The starting design is a 70-residue minibinder that sits against a thioesterase from Pseudomonadota, pairing its own strands with strands of the target.

Target sequence: MARIKIALPEHLPFVTELMIYIEHINEGQHLDNARLLGLVAEARCRLLAELGFSQVDIGGAGIILADVAAQYRSEAFHGERLLCAMGIADLHRYGFDLVWQLTESSSGREVARGKHGVVTFDYAKREKAPVPDAFWQRWQTRFGMLSTS

Starting binder: MRRRRRVVVDPEAEDIGDSELFIHGNRRLEVNPLPDGRVEITAHDGPRVERQRVSPAEAQRIVERWLEES

The two are predicted to dock like this:
Amino acid sequence: MARIKIALPEHLPFVTELMIYIEHINEGQHLDNARLLGLVAEARCRLLAELGFSQVDIGGAGIILADVAAQYRSEAFHGERLLCAMGIADLHRYGFDLVWQLTESSSGREVARGKHGVVTFDYAKREKAPVPDAFWQRWQTRFGMLSTS
Amino acid sequence: MRRRRRVVVDPEAEDIGDSELFIHGNRRLEVNPLPDGRVEITAHDGPRVERQRVSPAEAQRIVERWLEES
């Protein structure tokens, strides 16, 4: 079978802990793959909030998630705690990749990794907008400079 | 404006039978290895859903083509 390669940046500086509740579990008694993305969405919301932003406003533009690529490495179960590490890669004028990795907190077992293609967007004009300078200023203040690789 | 690919397909990567998910707009591709060694591919294009069970080699071709079209 084809093997995709999702490269993780050297550092994923934001980390938050997520609980798996019963609503996340499918009939196979493990974390549902689509609901896993909902846990990642929560982590993203926390990241933006820590920088003083939201999905509709990251310093003068909002964001849209244009793409997802995810690879599910192992199953996760009700009652487990997952660490979601997040970082940014592939910065360009109108967006970036939000790269993430989920691991089980006690064992370190990798559960999944993925990339969300983010487009910065002016909701009022309904068009792409440049990534706001304020976003990068707050990112740098909180996490240090972005890696160029 | 240049658009980068989200994912690099590496044919030399070790195949450990991981499930994969790709989304672009209203299109979605789910890739699920099966215990019998086949791969279940589910392709969504808005309300349309197509499902097939194929060899691993054919699954790779389907994924590569899907990513090129995205």
């Amino acid at each position: 079978m084809a093997r995709i390669k999702i490269a993780l940046p050297e550092h994923l500086p934001f980390v938050t802990e997520l609980m798996i509740y019963i609503e996340h579990i499918n009939e196979g008694q493990h974390l549902d793959n689509a609901r896993l993305l909902g846990l990642v969405a929560e982590a993203r919301c926390r990241l933006l909030a820590e920088l003083g932003f939201s999905q509709v406003d990251i310093g003068g533009a909002g964001i849209i998630l244009a793409d997802v690529a995810a690879q599910y490495r192992s199953e996760a179960f009700h009652g487990e705690r997952l660490l979601c590490a997040m970082g940014i890669a592939d910065l360009h004028r109108y967006g970036f990749d939000l790269v993430w990795q989920l691991t089980e907190s006690s064992s370190g077992r990798e559960v999944a990794r993925g990339k969300h293609g983010v487009v910065t967007f002016d909701y009022a004009k309904r068009e792409k907008a440049p990534v706001p300078d304020a976003f990068w200023q707050r990112w740098q203040t909180r996490f240090g400079m972005l890696s160029t690789s | 404006m240049r658009r980068r690919r989200r994912v690099v397909v590496d044919p030399e990567a070790e195949d450990i039978g991981d499930s994969e998910l790709f989304i672009h707009g209203n299109r979605r591709l789910e890739v699920n290895p099966l215990p019998d060694g086949r791969v279940e591919i589910t392709a969504h294009d808005g309300p349309r859903v197509e499902r097939q069970r194929v060899s691993p080699a054919e699954a790779q071709r389907i994924v590569e083509r899907w990513l090129e079209e995205s």

All structures and binding outcomes here are computational estimates, and none has been measured.

The binder's second strand makes backbone hydrogen bonds from S19, L21 and I23 to target Y72, A70 and V68. Its first strand and the following loop run along the target's N-terminal segment, where binder V7, E20 and F22 gather around target I4. Each mutant is compared with the baseline, meaning the best design so far.

Mutation E20F, in the second strand, appears in the model to leave the binder far better at binding the target. The glutamate lay against target I4 and hydrogen-bonded to target Q71, while the phenylalanine rests on both. A ring probably suits the nonpolar I4 better than a carboxylate does. Elsewhere, binder R2 gains contact with target H92 and binder R3 with target D67, while binder L21 and F22 let go of target L37 and I4. This mutant becomes the baseline.

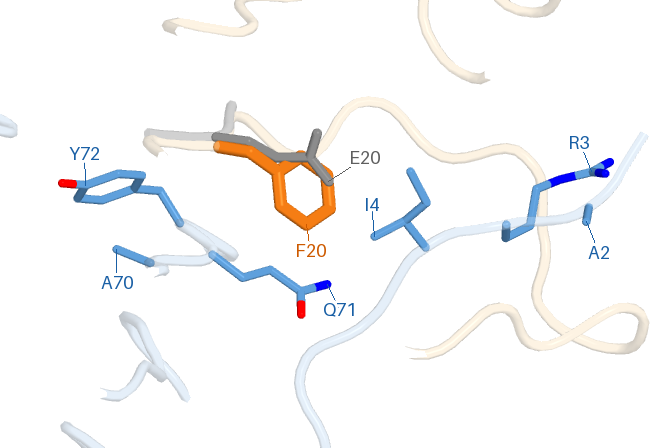
E20F, with the old side chain in gray, the new one in orange, and target residues including I4, Q71 and Y72 in blue. Each close-up shows one of several predicted models, with close polar atoms joined by dashes; only those that persist from model to model count as bonds in the text.

With N32Q, in the third strand, the complex is predicted to hold about as before. The asparagine only grazes target N33, and the longer glutamine finds no lasting partner, so little seems to depend on this position. The baseline stays.

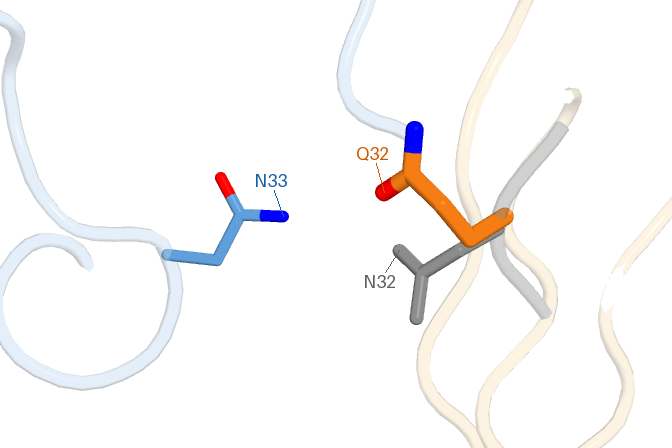
N32Q beside target N33.

The second strand is changed by H24W, with no net effect on computed binding. The histidine skims target A66 and D67, and the tryptophan settles against D67. That closer contact brings no evident benefit, and H24 is retained.

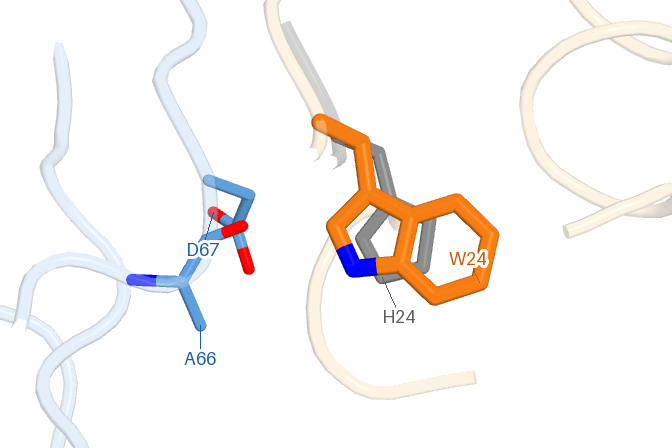
H24W with target A66 and D67.

The expectation for L21F is that it weakens binding. This second-strand position keeps its backbone bond to target A70 and its contact with target Y72, and the ring also reaches target L37. However, binder R2 and R3 lose their hold on target H92 and D67. Fitting the larger side chain may shift the binder at the expense of its N-terminus, and the mutation is dropped.

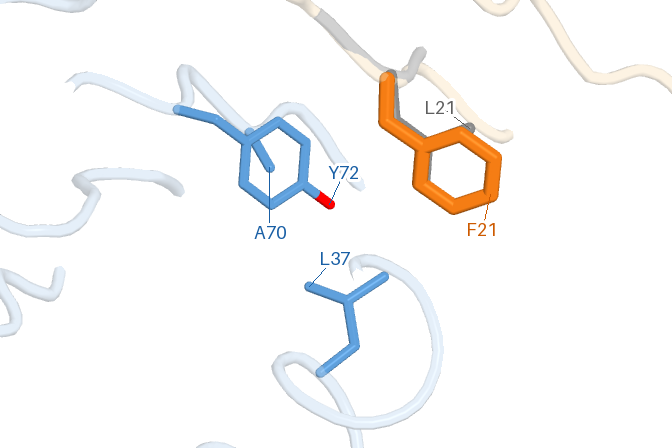
L21F among target L37, A70 and Y72.

When F22R is introduced in the same strand, the modelled complex is far weaker. The phenylalanine covered target A69. The arginine still touches it and adds a salt bridge to target D67, but brings its positive charge close to target K115. Repulsion and the loss of a nonpolar ring plausibly outweigh that bridge and a new one between binder R4 and target D90. The contacts of binder R2 and R3 also disappear again. F22 stays.

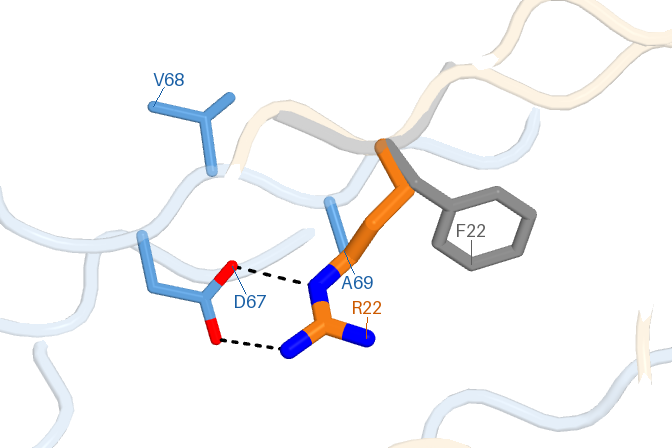
F22R with target D67, V68 and A69.

I23Q against the baseline is a tie in predicted binding. The side-chain contact with target V68 goes, but the backbone hydrogen bond to it survives, suggesting that strand pairing matters more here than the side chain. The mutation is not kept.

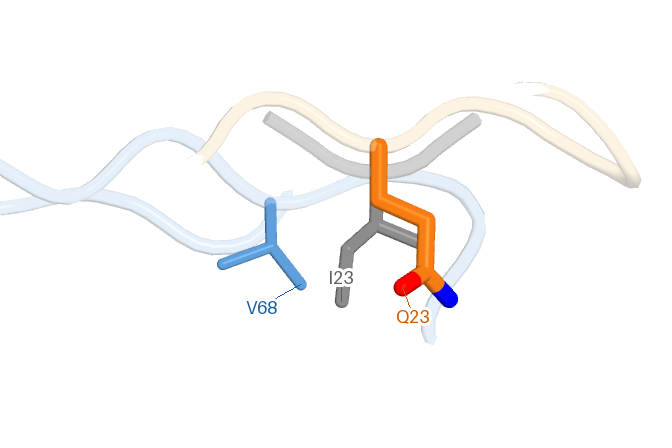
I23Q next to target V68.

In the model, the loop mutation D15E leaves the binder no better or worse at binding. The aspartate touched target M1 and formed a salt bridge with target R3, whereas the glutamate holds no consistent contact. Those interactions appear dispensable, and the baseline is unchanged.

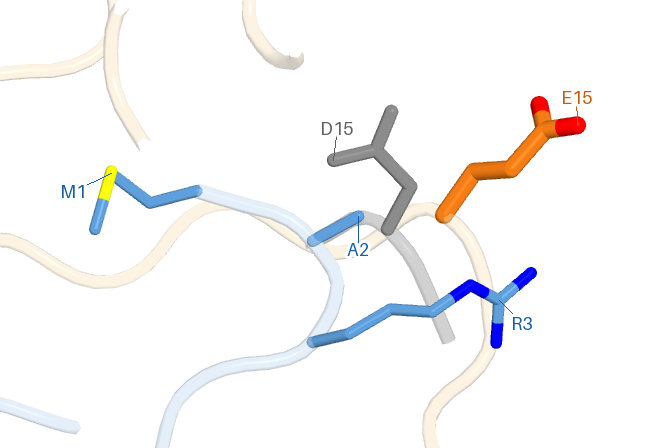
D15E near target M1, A2 and R3.

Owing to E14I, in the same loop, the complex is predicted to weaken. Both side chains only brush target R3, so the local contacts do not explain the result. Farther away, binder R2 and R3 release target H92 and D67, which may contribute. E14 is retained.

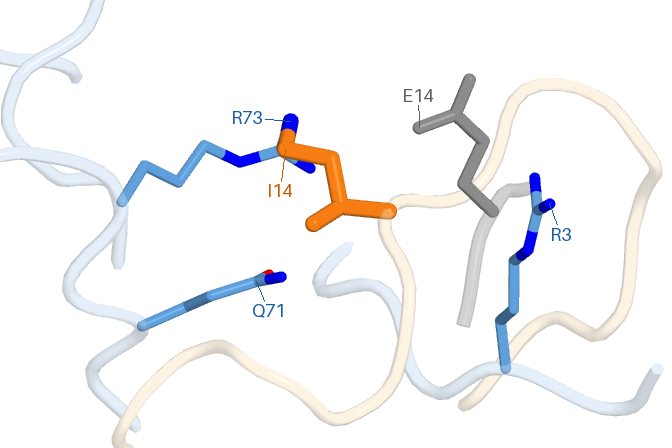
E14I with target R3, Q71 and R73, the old binder overlaid on the new pose.

The binder's helix is changed by Q60A, and what follows is an improvement in computed binding. The glutamine lay against target A2 and I4, while the alanine touches only I4. Binder I16 now reaches target I4 too, although binder D10 loses contact with target K5. Removing a long polar side chain may let nonpolar groups close in around I4. The baseline now carries E20F and Q60A.

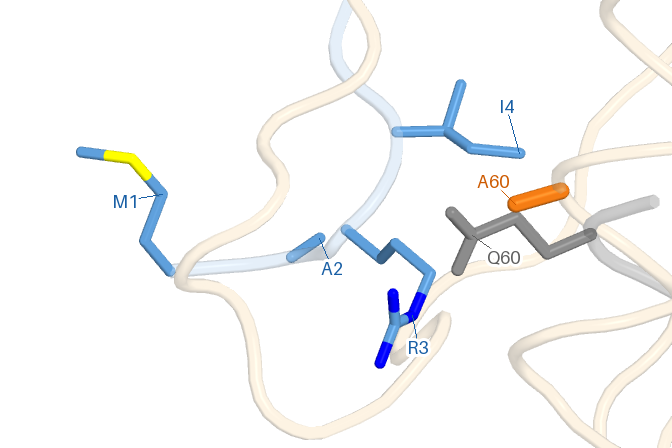
Q60A facing target M1, A2, R3 and I4.

V9E, in the first strand, is expected to weaken binding. The valine made only glancing contact with target R3, and the glutamate has no stable partner. Binder R6 also loses its hydrogen bonding to the backbone of target A7 and its contact with target K115, so the charge may disturb how this stretch lies on the target. V9 stays.

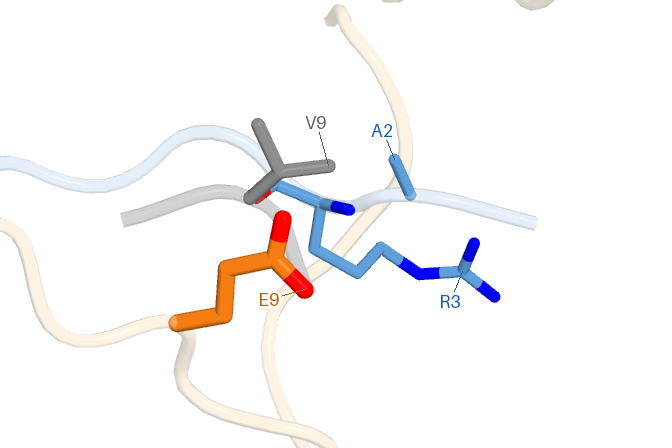
V9E with target A2 and R3, the old binder overlaid on the new pose.

When V8E is introduced next door, the predicted complex is about as tight as before. The backbone hydrogen bond to target K5 persists, and the glutamate adds a salt bridge to that lysine. Such pairs often gain little in competition with water, which may apply here. The mutation is not carried forward.

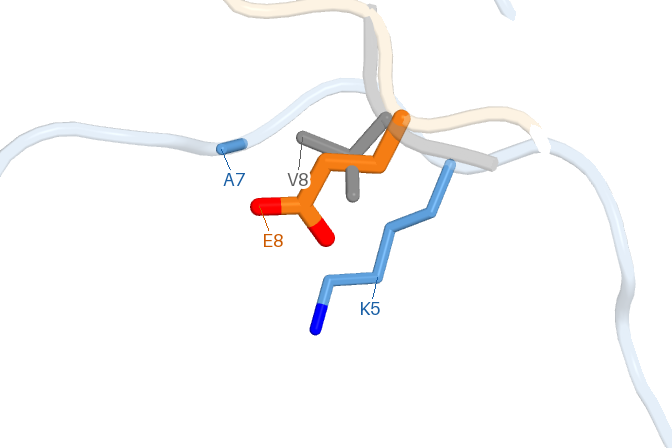
V8E alongside target K5 and A7.

Comparing R4W with the baseline, the advantage in predicted binding goes to the mutant. The arginine, in the binder's N-terminal loop, had no settled contact. The tryptophan lies across target D67, V68, A69 and K115, where its broad ring probably covers both small nonpolar groups and the carbon portions of the charged side chains. Binder R3 also gains a salt bridge to target D67 and a backbone hydrogen bond to target K115, and binder H24 meets target D67. R4W joins E20F and Q60A in the baseline.

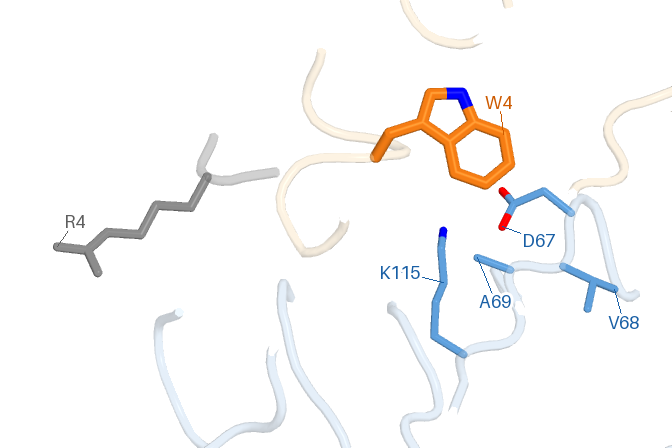
R4W with target D67, V68, A69 and K115, the old binder overlaid on the new pose.

In the model, V7I appears to make the binder neither better nor worse at binding. The first-strand valine sits at the margin of target I4, K5, I6 and A69, and isoleucine makes firmer contact with A69. The extra carbon seems to be accommodated without benefit, so V7 remains.

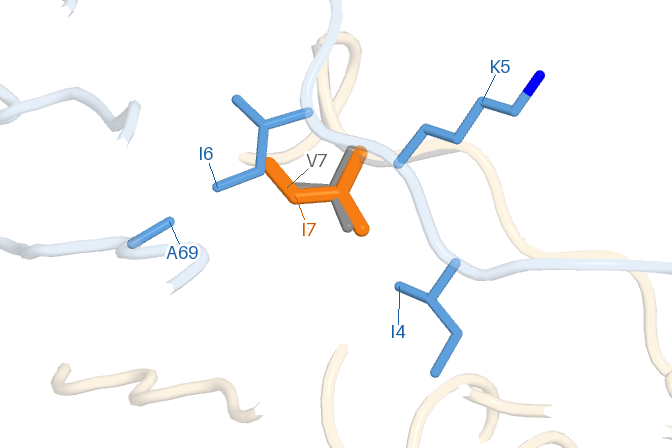
V7I among target I4, K5, I6 and A69.

With the loop mutation D10R, the computed complex stays about as strong. The aspartate hardly reached target M1 and R3, while the arginine leans on target A2 and makes a backbone hydrogen bond with target R3. Charge at this position appears to matter little, and the baseline holds.

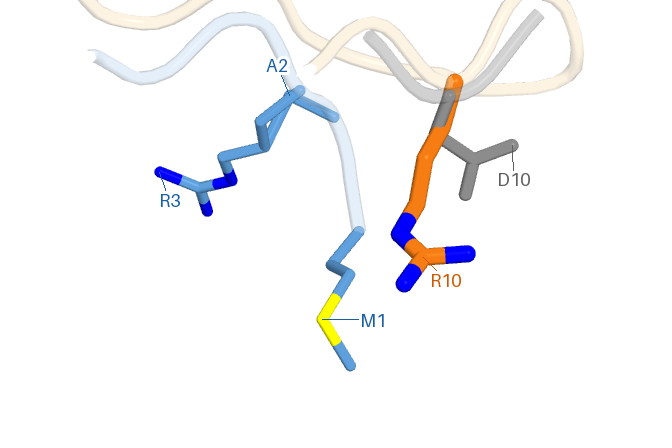
D10R near target M1, A2 and R3.

The second strand is changed by F20Y, with no net effect on predicted binding. Tyrosine keeps the ring contacts with target I4 and Q71 and adds hydrogen bonds to Q71 and the I4 backbone. Since the two aromatics fare alike, the ring is probably what counts. F20 is kept.

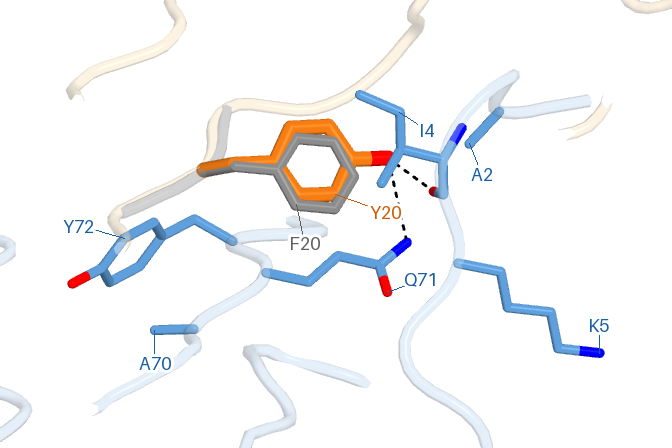
F20Y with target residues including I4, K5, Q71 and Y72.

R5N, in the N-terminal loop, is expected to leave binding essentially unchanged. The arginine formed a salt bridge with target D90, which the shorter asparagine scarcely reaches. That bridge seems to contribute little, and the baseline stays.

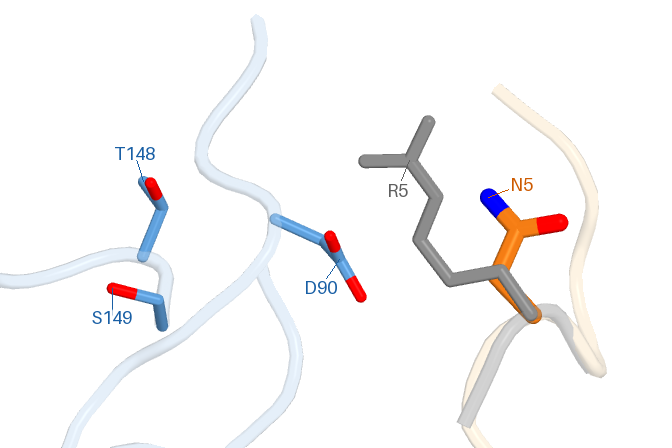
R5N with target D90, T148 and S149.

When V8L is introduced, modelled binding is much the same. Leucine preserves the backbone bond to target K5 and adds contact with target A7. Taken with V8E, this suggests that position 8 works mainly through its backbone. V8 is retained.

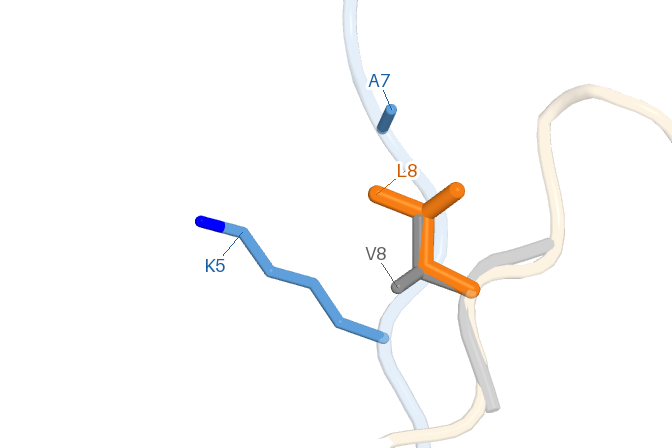
V8L alongside target K5 and A7.

D15M and the baseline come out level in predicted binding. Aspartate and methionine both lie at the fringe of target A2 and R3, consistent with a tolerant loop position. The mutation is not kept.

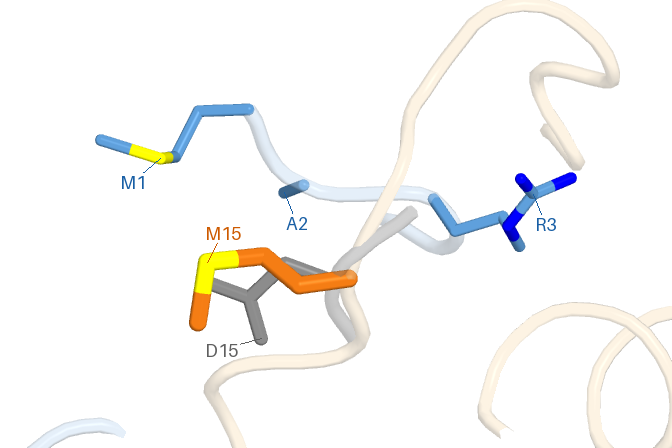
D15M near target M1, A2 and R3.

The best design overall carries E20F, Q60A and R4W. It is predicted to bind far better than the start, and its interface is modelled with confidence.

Final binder: MRRWRRVVVDPEAEDIGDSFLFIHGNRRLEVNPLPDGRVEITAHDGPRVERQRVSPAEAARIVERWLEES

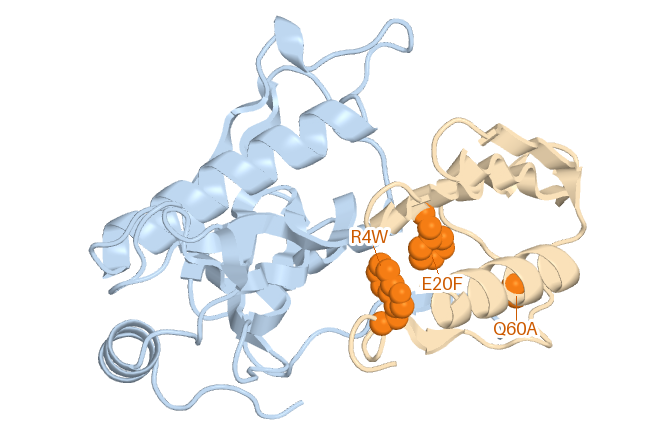
The whole final complex, with the target in pale blue, the binder in pale orange, and the side chains changed by R4W, E20F and Q60A as orange spheres.

For this target, the predictions favor backbone pairing supported by nonpolar side chains. Binder S19, L21 and I23 pair with the target strand from V68 to Y72, and binder R6 and V8 pair with target A7 and K5. Around target I4, they favor an aromatic ring at binder position 20, either phenylalanine or tyrosine, and alanine over glutamine at 60, with binder V9, I16 and V63 completing the cluster. Around target A69, they favor tryptophan at binder position 4 and phenylalanine at 22.

The binder substitutions to avoid are arginine at 22, close to target K115, glutamate at 9, phenylalanine in place of L21, and isoleucine in place of E14. Binder positions 5, 7, 8, 10, 15, 23, 24 and 32 tolerate the alternatives tried. Extra salt bridges and hydrogen bonds do not by themselves improve predicted binding, which appears to depend more on nonpolar cover around target I4 and A69.